# Editing a minibinder against the copper chaperone PCu(A)C

The target is PCu(A)C, a copper chaperone from Xanthomonadaceae; the sequence used may be one domain of the protein. Its binding site spans several strands and their neighboring loops, where methionines and leucines lie among charged side chains. The binder is a helical protein of 88 residues.

Target sequence: MNASRLLLGSFLFALASAASAATACAPTIDKPWVRSAPPGAKSLAGYLVLRNGCDAPVTVVDVESLDFGMPMIHRTVEEGGVSRMRPAGKLEVPPGGELRFEPGGLHLMLMRPLRPLADGDVARVRLVLADGRRVFAEFPVRRAAP

Starting binder: DDLFDFLFSGGLDEEDLWKIQQIISRLMKEAYYNNDIDDEDFEKLMREIYKKLKEIMKSGDISADRIRSLFPGLSDEQVNYIISVLKQ

The binder's second helix lies along the target's Glu64, Leu66, Met70 and Met72, while its first and third helices reach the loop carrying the target's Arg112, Leu114 and Arg115. Each round edits the current lead, the best design so far, and is compared with it. Every structure here, like every gain, loss or tie, is a computational estimate rather than a measurement.

## 1. Position 18

Tyrosine in place of the binder's Trp18 is predicted to be harmful. In the second helix, tryptophan covers the target's Glu64, Ser65, Leu66, Arg126 and Phe136. Tyrosine keeps all but Phe136, and the binder's Gln21 and Lys29 also lose contacts. The smaller ring probably cannot span this patch, and Trp18 stays.

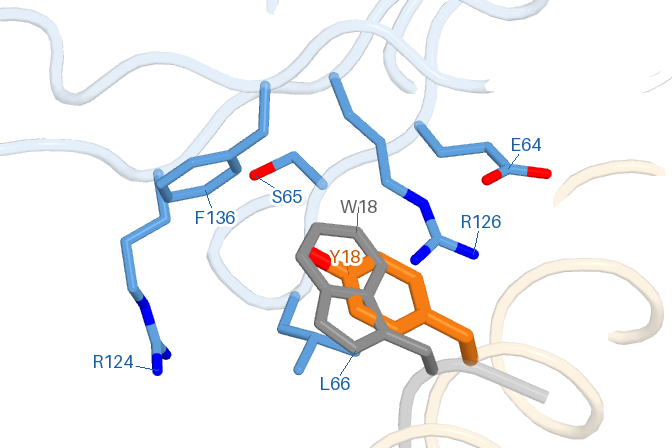
Tyrosine (orange) in place of Trp18 (gray), with target residues in blue, including Leu66, Arg126 and Phe136. Only one of the repeated predictions is pictured each time, with dashes for its possible hydrogen bonds; the text goes by what most predictions agree on, which may be fewer bonds.

## 2. Position 32

With isoleucine in place of Tyr32, predicted affinity falls. The tyrosine ring, also in the second helix, rests on the target's Met70, Met72 and Met111, whereas isoleucine makes no lasting contact. Methionine packs well against aromatic faces, which a short, branched side chain cannot offer. New polar contacts from the binder's Ile37 and Asp39 apparently do not compensate, so the edit is dropped.

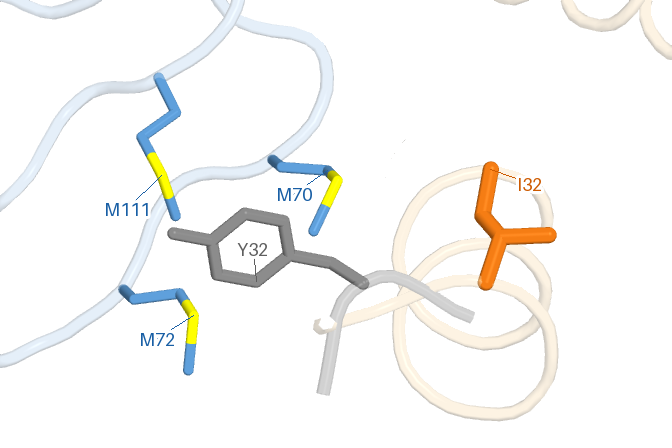
Isoleucine in place of Tyr32, beside the target's Met70, Met72 and Met111.

## 3. Position 14

Methionine in place of Glu14 scores level with the current lead. Both side chains only graze the target's Leu66 from the second helix, so the extra hydrophobicity seems to find little to bury. Glu14 remains.

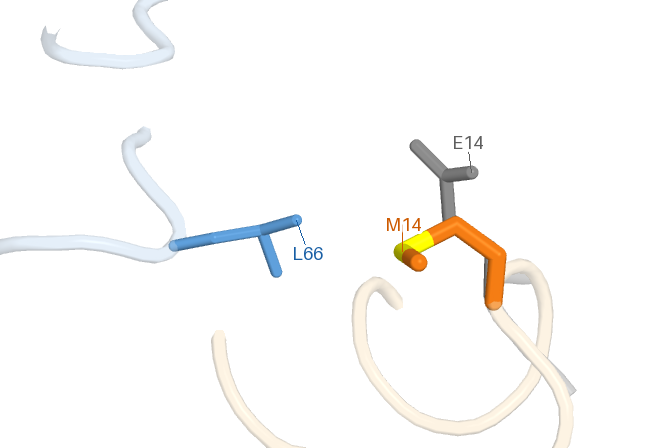
Methionine in place of Glu14, near the target's Leu66.

## 4. Positions 4 and 21

Tyrosine in place of Phe4, together with leucine in place of Gln21, is favored by the calculation, and both edits enter the current lead. In the first helix, Tyr4 keeps phenylalanine's packing on the target's Leu114 and Arg115, and its hydroxyl allows a new hydrogen bond to the target's Arg124.

In the second helix, Leu21 gives up glutamine's hydrogen bond to the backbone of the target's Phe68. It still contacts the target's Leu66 and now reaches Leu114 as well, a natural setting for a nonpolar side chain. Either edit, or both, could account for the gain.

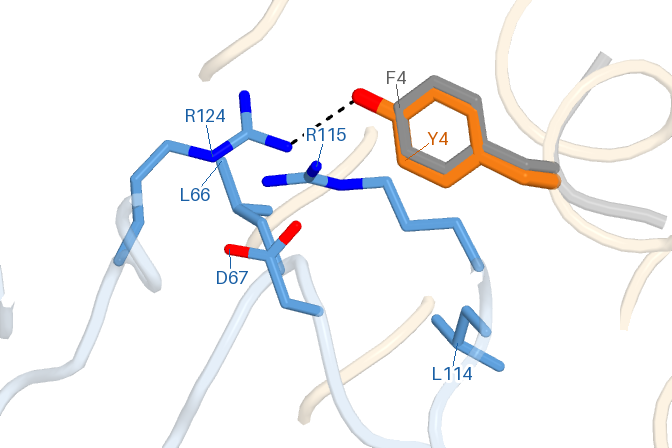
Tyrosine in place of Phe4, with the target's Leu114, Arg115 and Arg124.

## 5. Position 42

Tyrosine in place of Phe42 is predicted to be harmless, but brings no gain. This third-helix ring stays against the target's Arg112 while losing Met70, and the added hydroxyl finds no hydrogen-bond partner on the target. The current lead keeps phenylalanine.

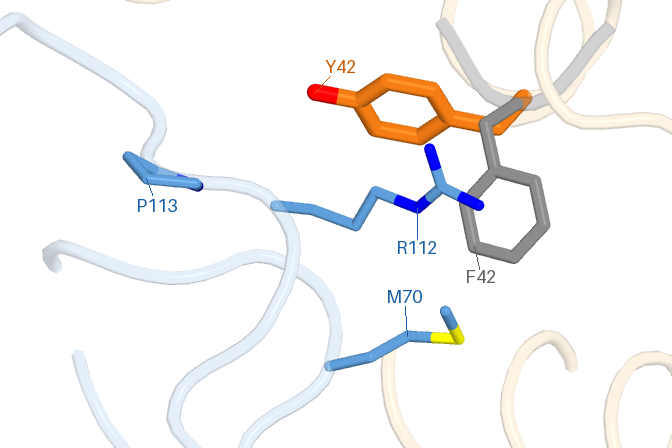
Tyrosine in place of Phe42, near the target's Met70 and Arg112.

## 6. Position 25

Leucine in place of Ser25 scores far below the current lead and is discarded. Serine, in the second helix, only brushes the target's Gly69, Met70 and Pro71. Leucine presses on the target's Glu64, Gly69 and Pro71, but the binder's Leu7 and Leu21 lose the target's Leu114, and its Met28 loses Met70. The extra bulk probably acts as a wedge, gaining local contact at the expense of the wider fit.

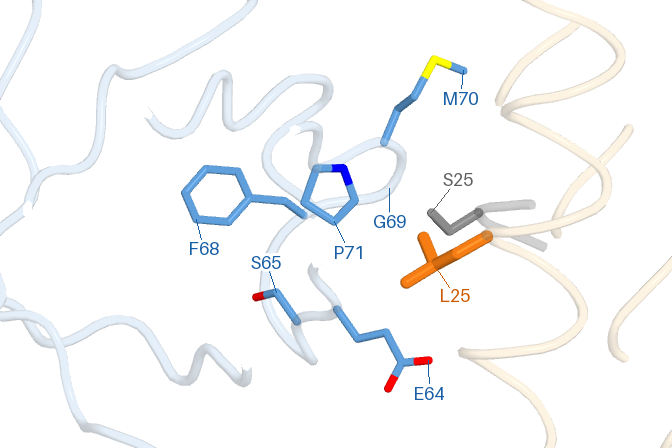
Leucine in place of Ser25, facing the target's Glu64, Gly69, Met70 and Pro71.

## 7. Position 14

Glutamine in place of Glu14 leaves predicted affinity about the same. Glutamate now lies against the target's Leu66, and glutamine does likewise, while the binder's Gln22 switches its hydrogen bond from the target's Arg134 to Arg126. The negative charge appears dispensable, but the edit is not carried forward.

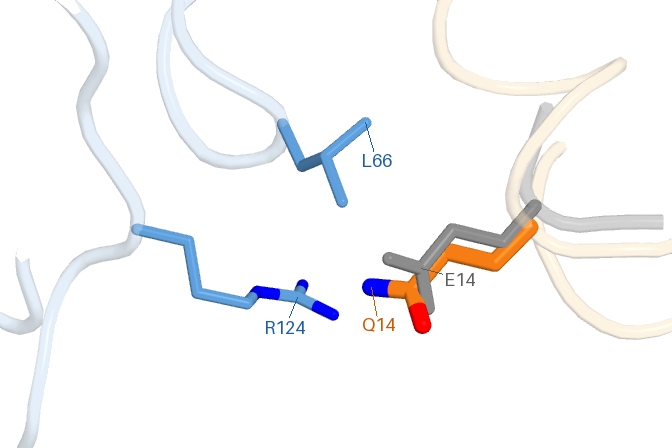
Glutamine in place of Glu14, with the target's Leu66 and Arg124.

## 8. Position 21

Valine in place of Leu21 is inferior by the score. Leucine touches both Leu66 and Leu114 on the target, whereas valine reaches only Leu66. Being a carbon smaller, valine probably fills this nonpolar space less completely. Leu21 is retained.

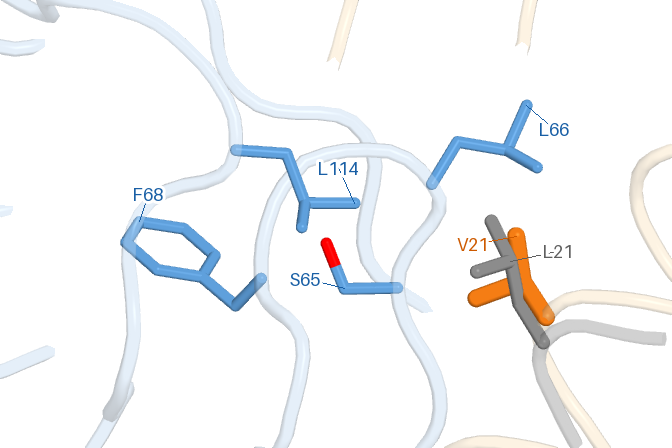
Valine in place of Leu21, with the target's Leu66 and Leu114.

## 9. Position 21

Proline in place of Leu21 is strongly disfavored by the calculation and is set aside. Leucine's packing on the target's Leu66 and Leu114 dwindles to a faint touch on Ser65 and Leu66, and the binder's Glu14 and Gln22 lose contacts too. Proline lacks the backbone NH that helical hydrogen bonding needs, so it may distort the main binding helix.

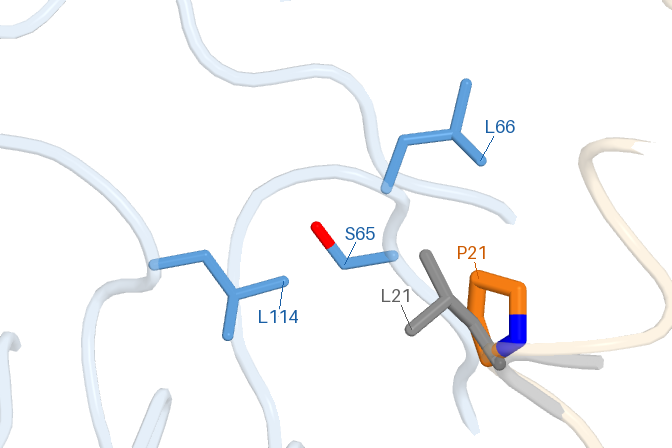
Proline in place of Leu21, near the target's Ser65, Leu66 and Leu114.

## 10. Positions 25 and 33

With tyrosine in place of Ser25 and isoleucine in place of Tyr33, predicted affinity falls sharply. The modelled complex has no reliable arrangement, so new contacts cannot be read from it. A bulky ring at 25 may crowd the target, while the other edit removes a ring that lies on the target's Met72 and Pro87 and hydrogen-bonds to its His74. Their effects cannot be separated, and neither is kept.

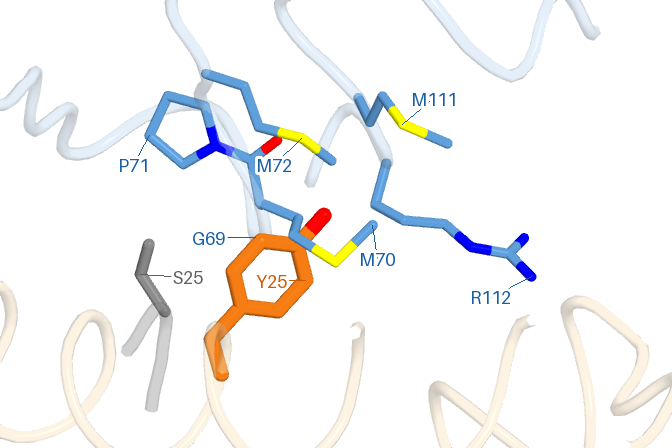
Tyrosine in place of Ser25, laid onto the earlier design's pose beside the target's Gly69, Met70 and Pro71.

## 11. Position 25

Phenylalanine in place of Ser25 is predicted to be very harmful. Where serine makes only glancing contact, the ring meets the target's Glu64, Ser65, Gly69 and Pro71. Meanwhile the binder's Leu21 loses the target's Leu114, and its Gln22 loses Glu64 and Arg134. As with leucine, there seems to be too little room, and serine stays.

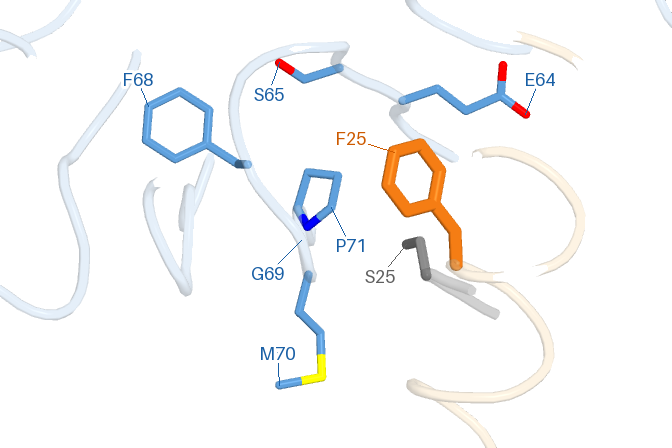
Phenylalanine in place of Ser25, against the target's Glu64, Ser65, Gly69 and Pro71.

## 12. Position 32

Tryptophan in place of Tyr32 ties with the current lead by the score. It covers the same Met70, Met72 and Met111 of the target. Set beside the isoleucine result, this suggests that a broad aromatic face matters more than the particular ring. Tyr32 remains.

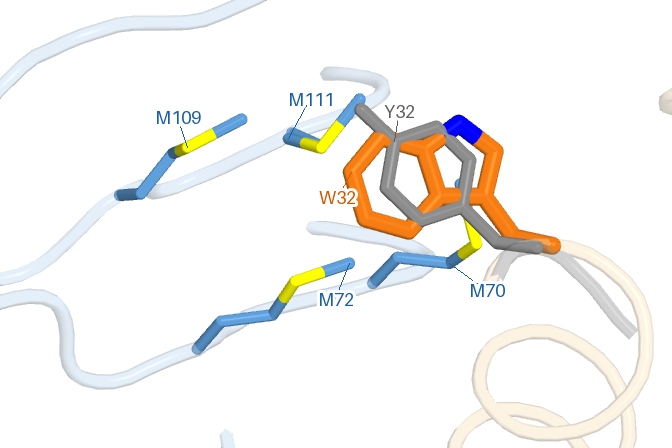
Tryptophan in place of Tyr32, with the target's Met70, Met72 and Met111.

## 13. Position 37

Tyrosine in place of Ile37 is superior by the score and joins the current lead. Isoleucine, in the loop between the second and third helices, has no lasting contact with the target, but tyrosine reaches its Met70. The binder's Tyr32 lets go of that methionine and its Gln22 loses a hydrogen bond, while its Phe42 gains the target's Leu114 and its Lys29 bonds to the backbone of the target's Val63. The gain plausibly comes from extending aromatic cover over the methionine patch.

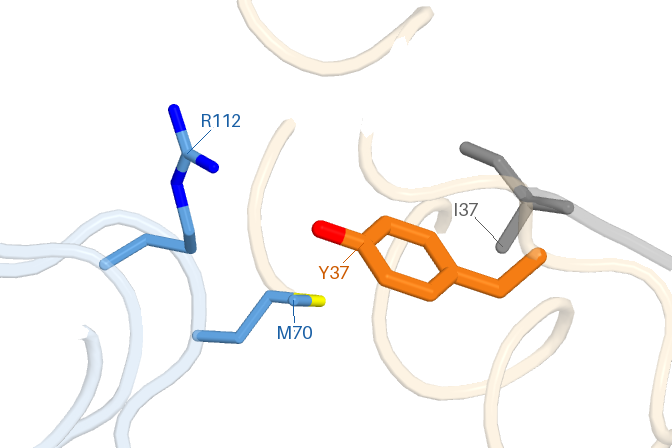
Tyrosine in place of Ile37, near the target's Met70 and Arg112.

## 14. Positions 58 and 63

Glutamate in place of Lys58, with threonine in place of Ser63, is neutral in the calculation. These binder positions, in the third helix and a subsequent loop, hold no steady contact with the target before or after, which likely explains the indifference. Neither edit is adopted.

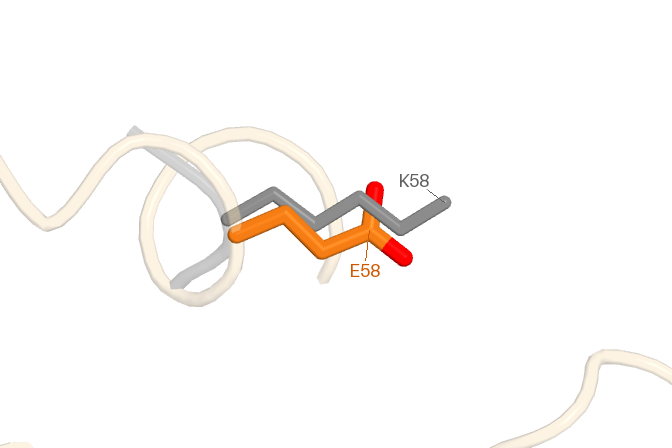
Glutamate in place of Lys58, with no target residue close enough to be drawn.

## 15. Position 28

Alanine in place of Met28 is predicted to be harmless. Even alanine touches the target's Met70 from this second-helix position, and the binder's Tyr32 regains that contact, though its Phe42 loses the target's Leu114. The long side chain appears unnecessary, but with no gain, Met28 stays.

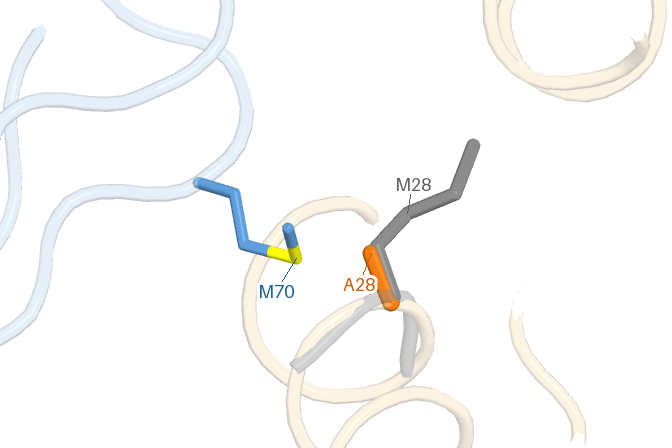
Alanine in place of Met28, beside the target's Met70.

## 16. Position 39

With glutamate in place of Asp39, predicted affinity holds roughly steady. Aspartate, in the third helix, packs on the target's Arg112 and forms a salt bridge with it. Glutamate has only a backbone hydrogen bond with that arginine, suggesting that the bridge is not essential. The current lead is unchanged.

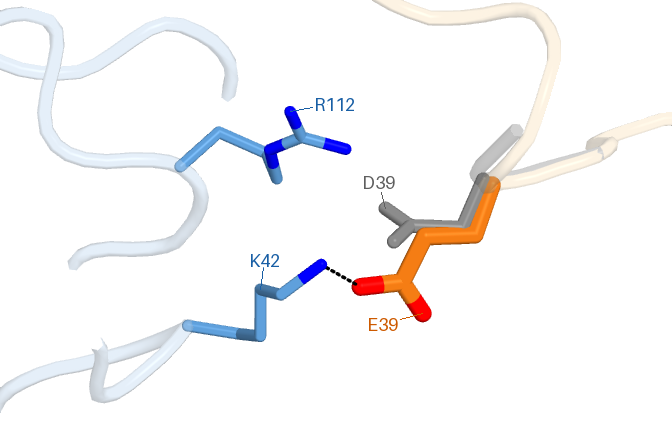
Glutamate in place of Asp39, with the target's Lys42 and Arg112.

## 17. Positions 43 and 46

Proline in place of Glu43 and alanine in place of Met46 together score about even with the current lead. In the third helix, proline makes a new contact with the target's Arg112, while alanine gives up methionine's contact with the target's Leu114, as does the binder's Phe42. The effects may cancel or may each be small. Neither edit is kept.

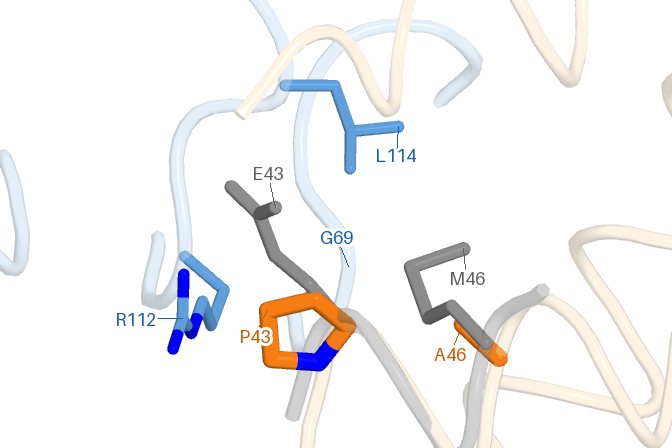
Proline in place of Glu43 and alanine in place of Met46, with the target's Arg112 and Leu114.

## 18. Position 85

Glutamine in place of Val85 is neither favored nor disfavored. Valine, in the fifth helix, has no steady target contact, and glutamine merely skims the target's Arg134. The binder's Gln22 regains a hydrogen bond to that arginine, while its Leu21 slips off the target's Leu114. The position looks peripheral, and valine remains.

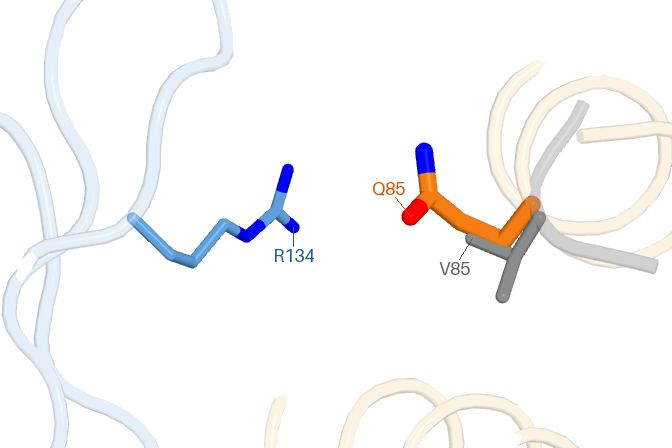
Glutamine in place of Val85, near the target's Arg134.

## 19. Positions 2 and 21

Proline in place of Asp2, with isoleucine in place of Leu21, leaves predicted affinity essentially unchanged and is not adopted. Binder position 2 stays clear of the target. Isoleucine keeps the target's Leu66 but loses Leu114, and the binder's Ser25 gains a hydrogen bond to the backbone of the target's Gly69. Valine also loses Leu114 yet scores below leucine, so that contact alone cannot explain these outcomes. Isoleucine's greater volume may help, although it is not tested alone.

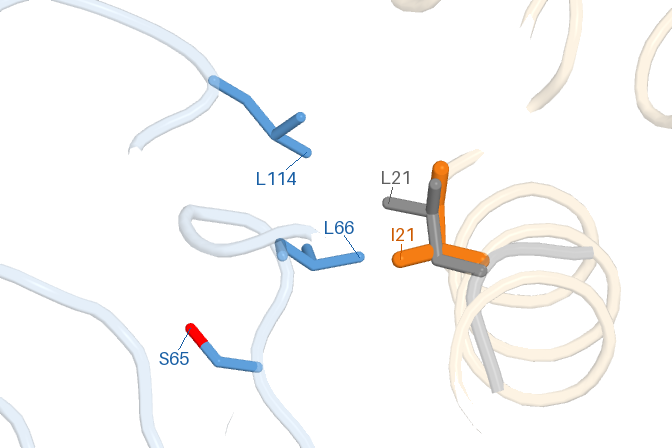
Isoleucine in place of Leu21, with the target's Ser65, Leu66 and Leu114.

## The best design and what the target wants

The best design comes from round 13 and carries tyrosine in place of Phe4, leucine in place of Gln21 and tyrosine in place of Ile37. It scores above the starting binder, and its interface is predicted with confidence.

Final binder: DDLYDFLFSGGLDEEDLWKILQIISRLMKEAYYNNDYDDEDFEKLMREIYKKLKEIMKSGDISADRIRSLFPGLSDEQVNYIISVLKQ

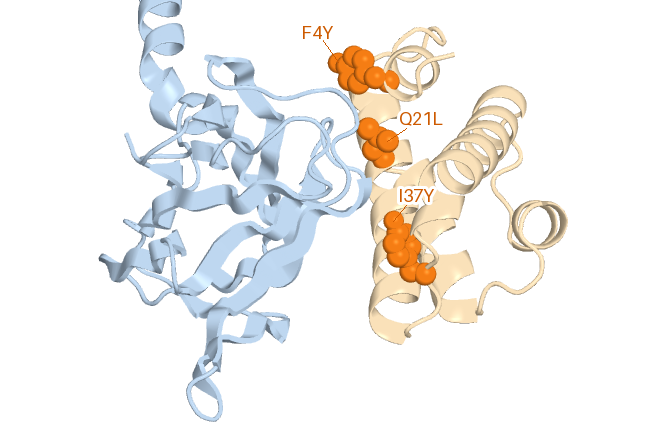
The final complex, with the target in pale blue, the binder in pale orange and side chains that differ from the start as orange spheres.

The predictions favor aromatic cover at both ends of the binder's second helix: tryptophan at 18 over the target's Leu66, Arg126 and Phe136, and tyrosine or tryptophan at 32 with tyrosine at 37 over its methionines. Between these, they favor a small residue at 25 and a leucine-sized nonpolar one at 21. Tyr4 is supported only as a pair with Leu21. The binder's Lys29, salt-bridged to the target's Asp62, and its Tyr33 also sit in the modelled interface, though neither is tested alone.

Binder positions 14, 28, 39, 42 and 85 tolerate the substitutions tried. What the predictions disfavor is a smaller side chain at 18 or 32, valine or proline at 21, and above all proline there or bulk at 25, where added contact with the target appears to cost the surrounding fit.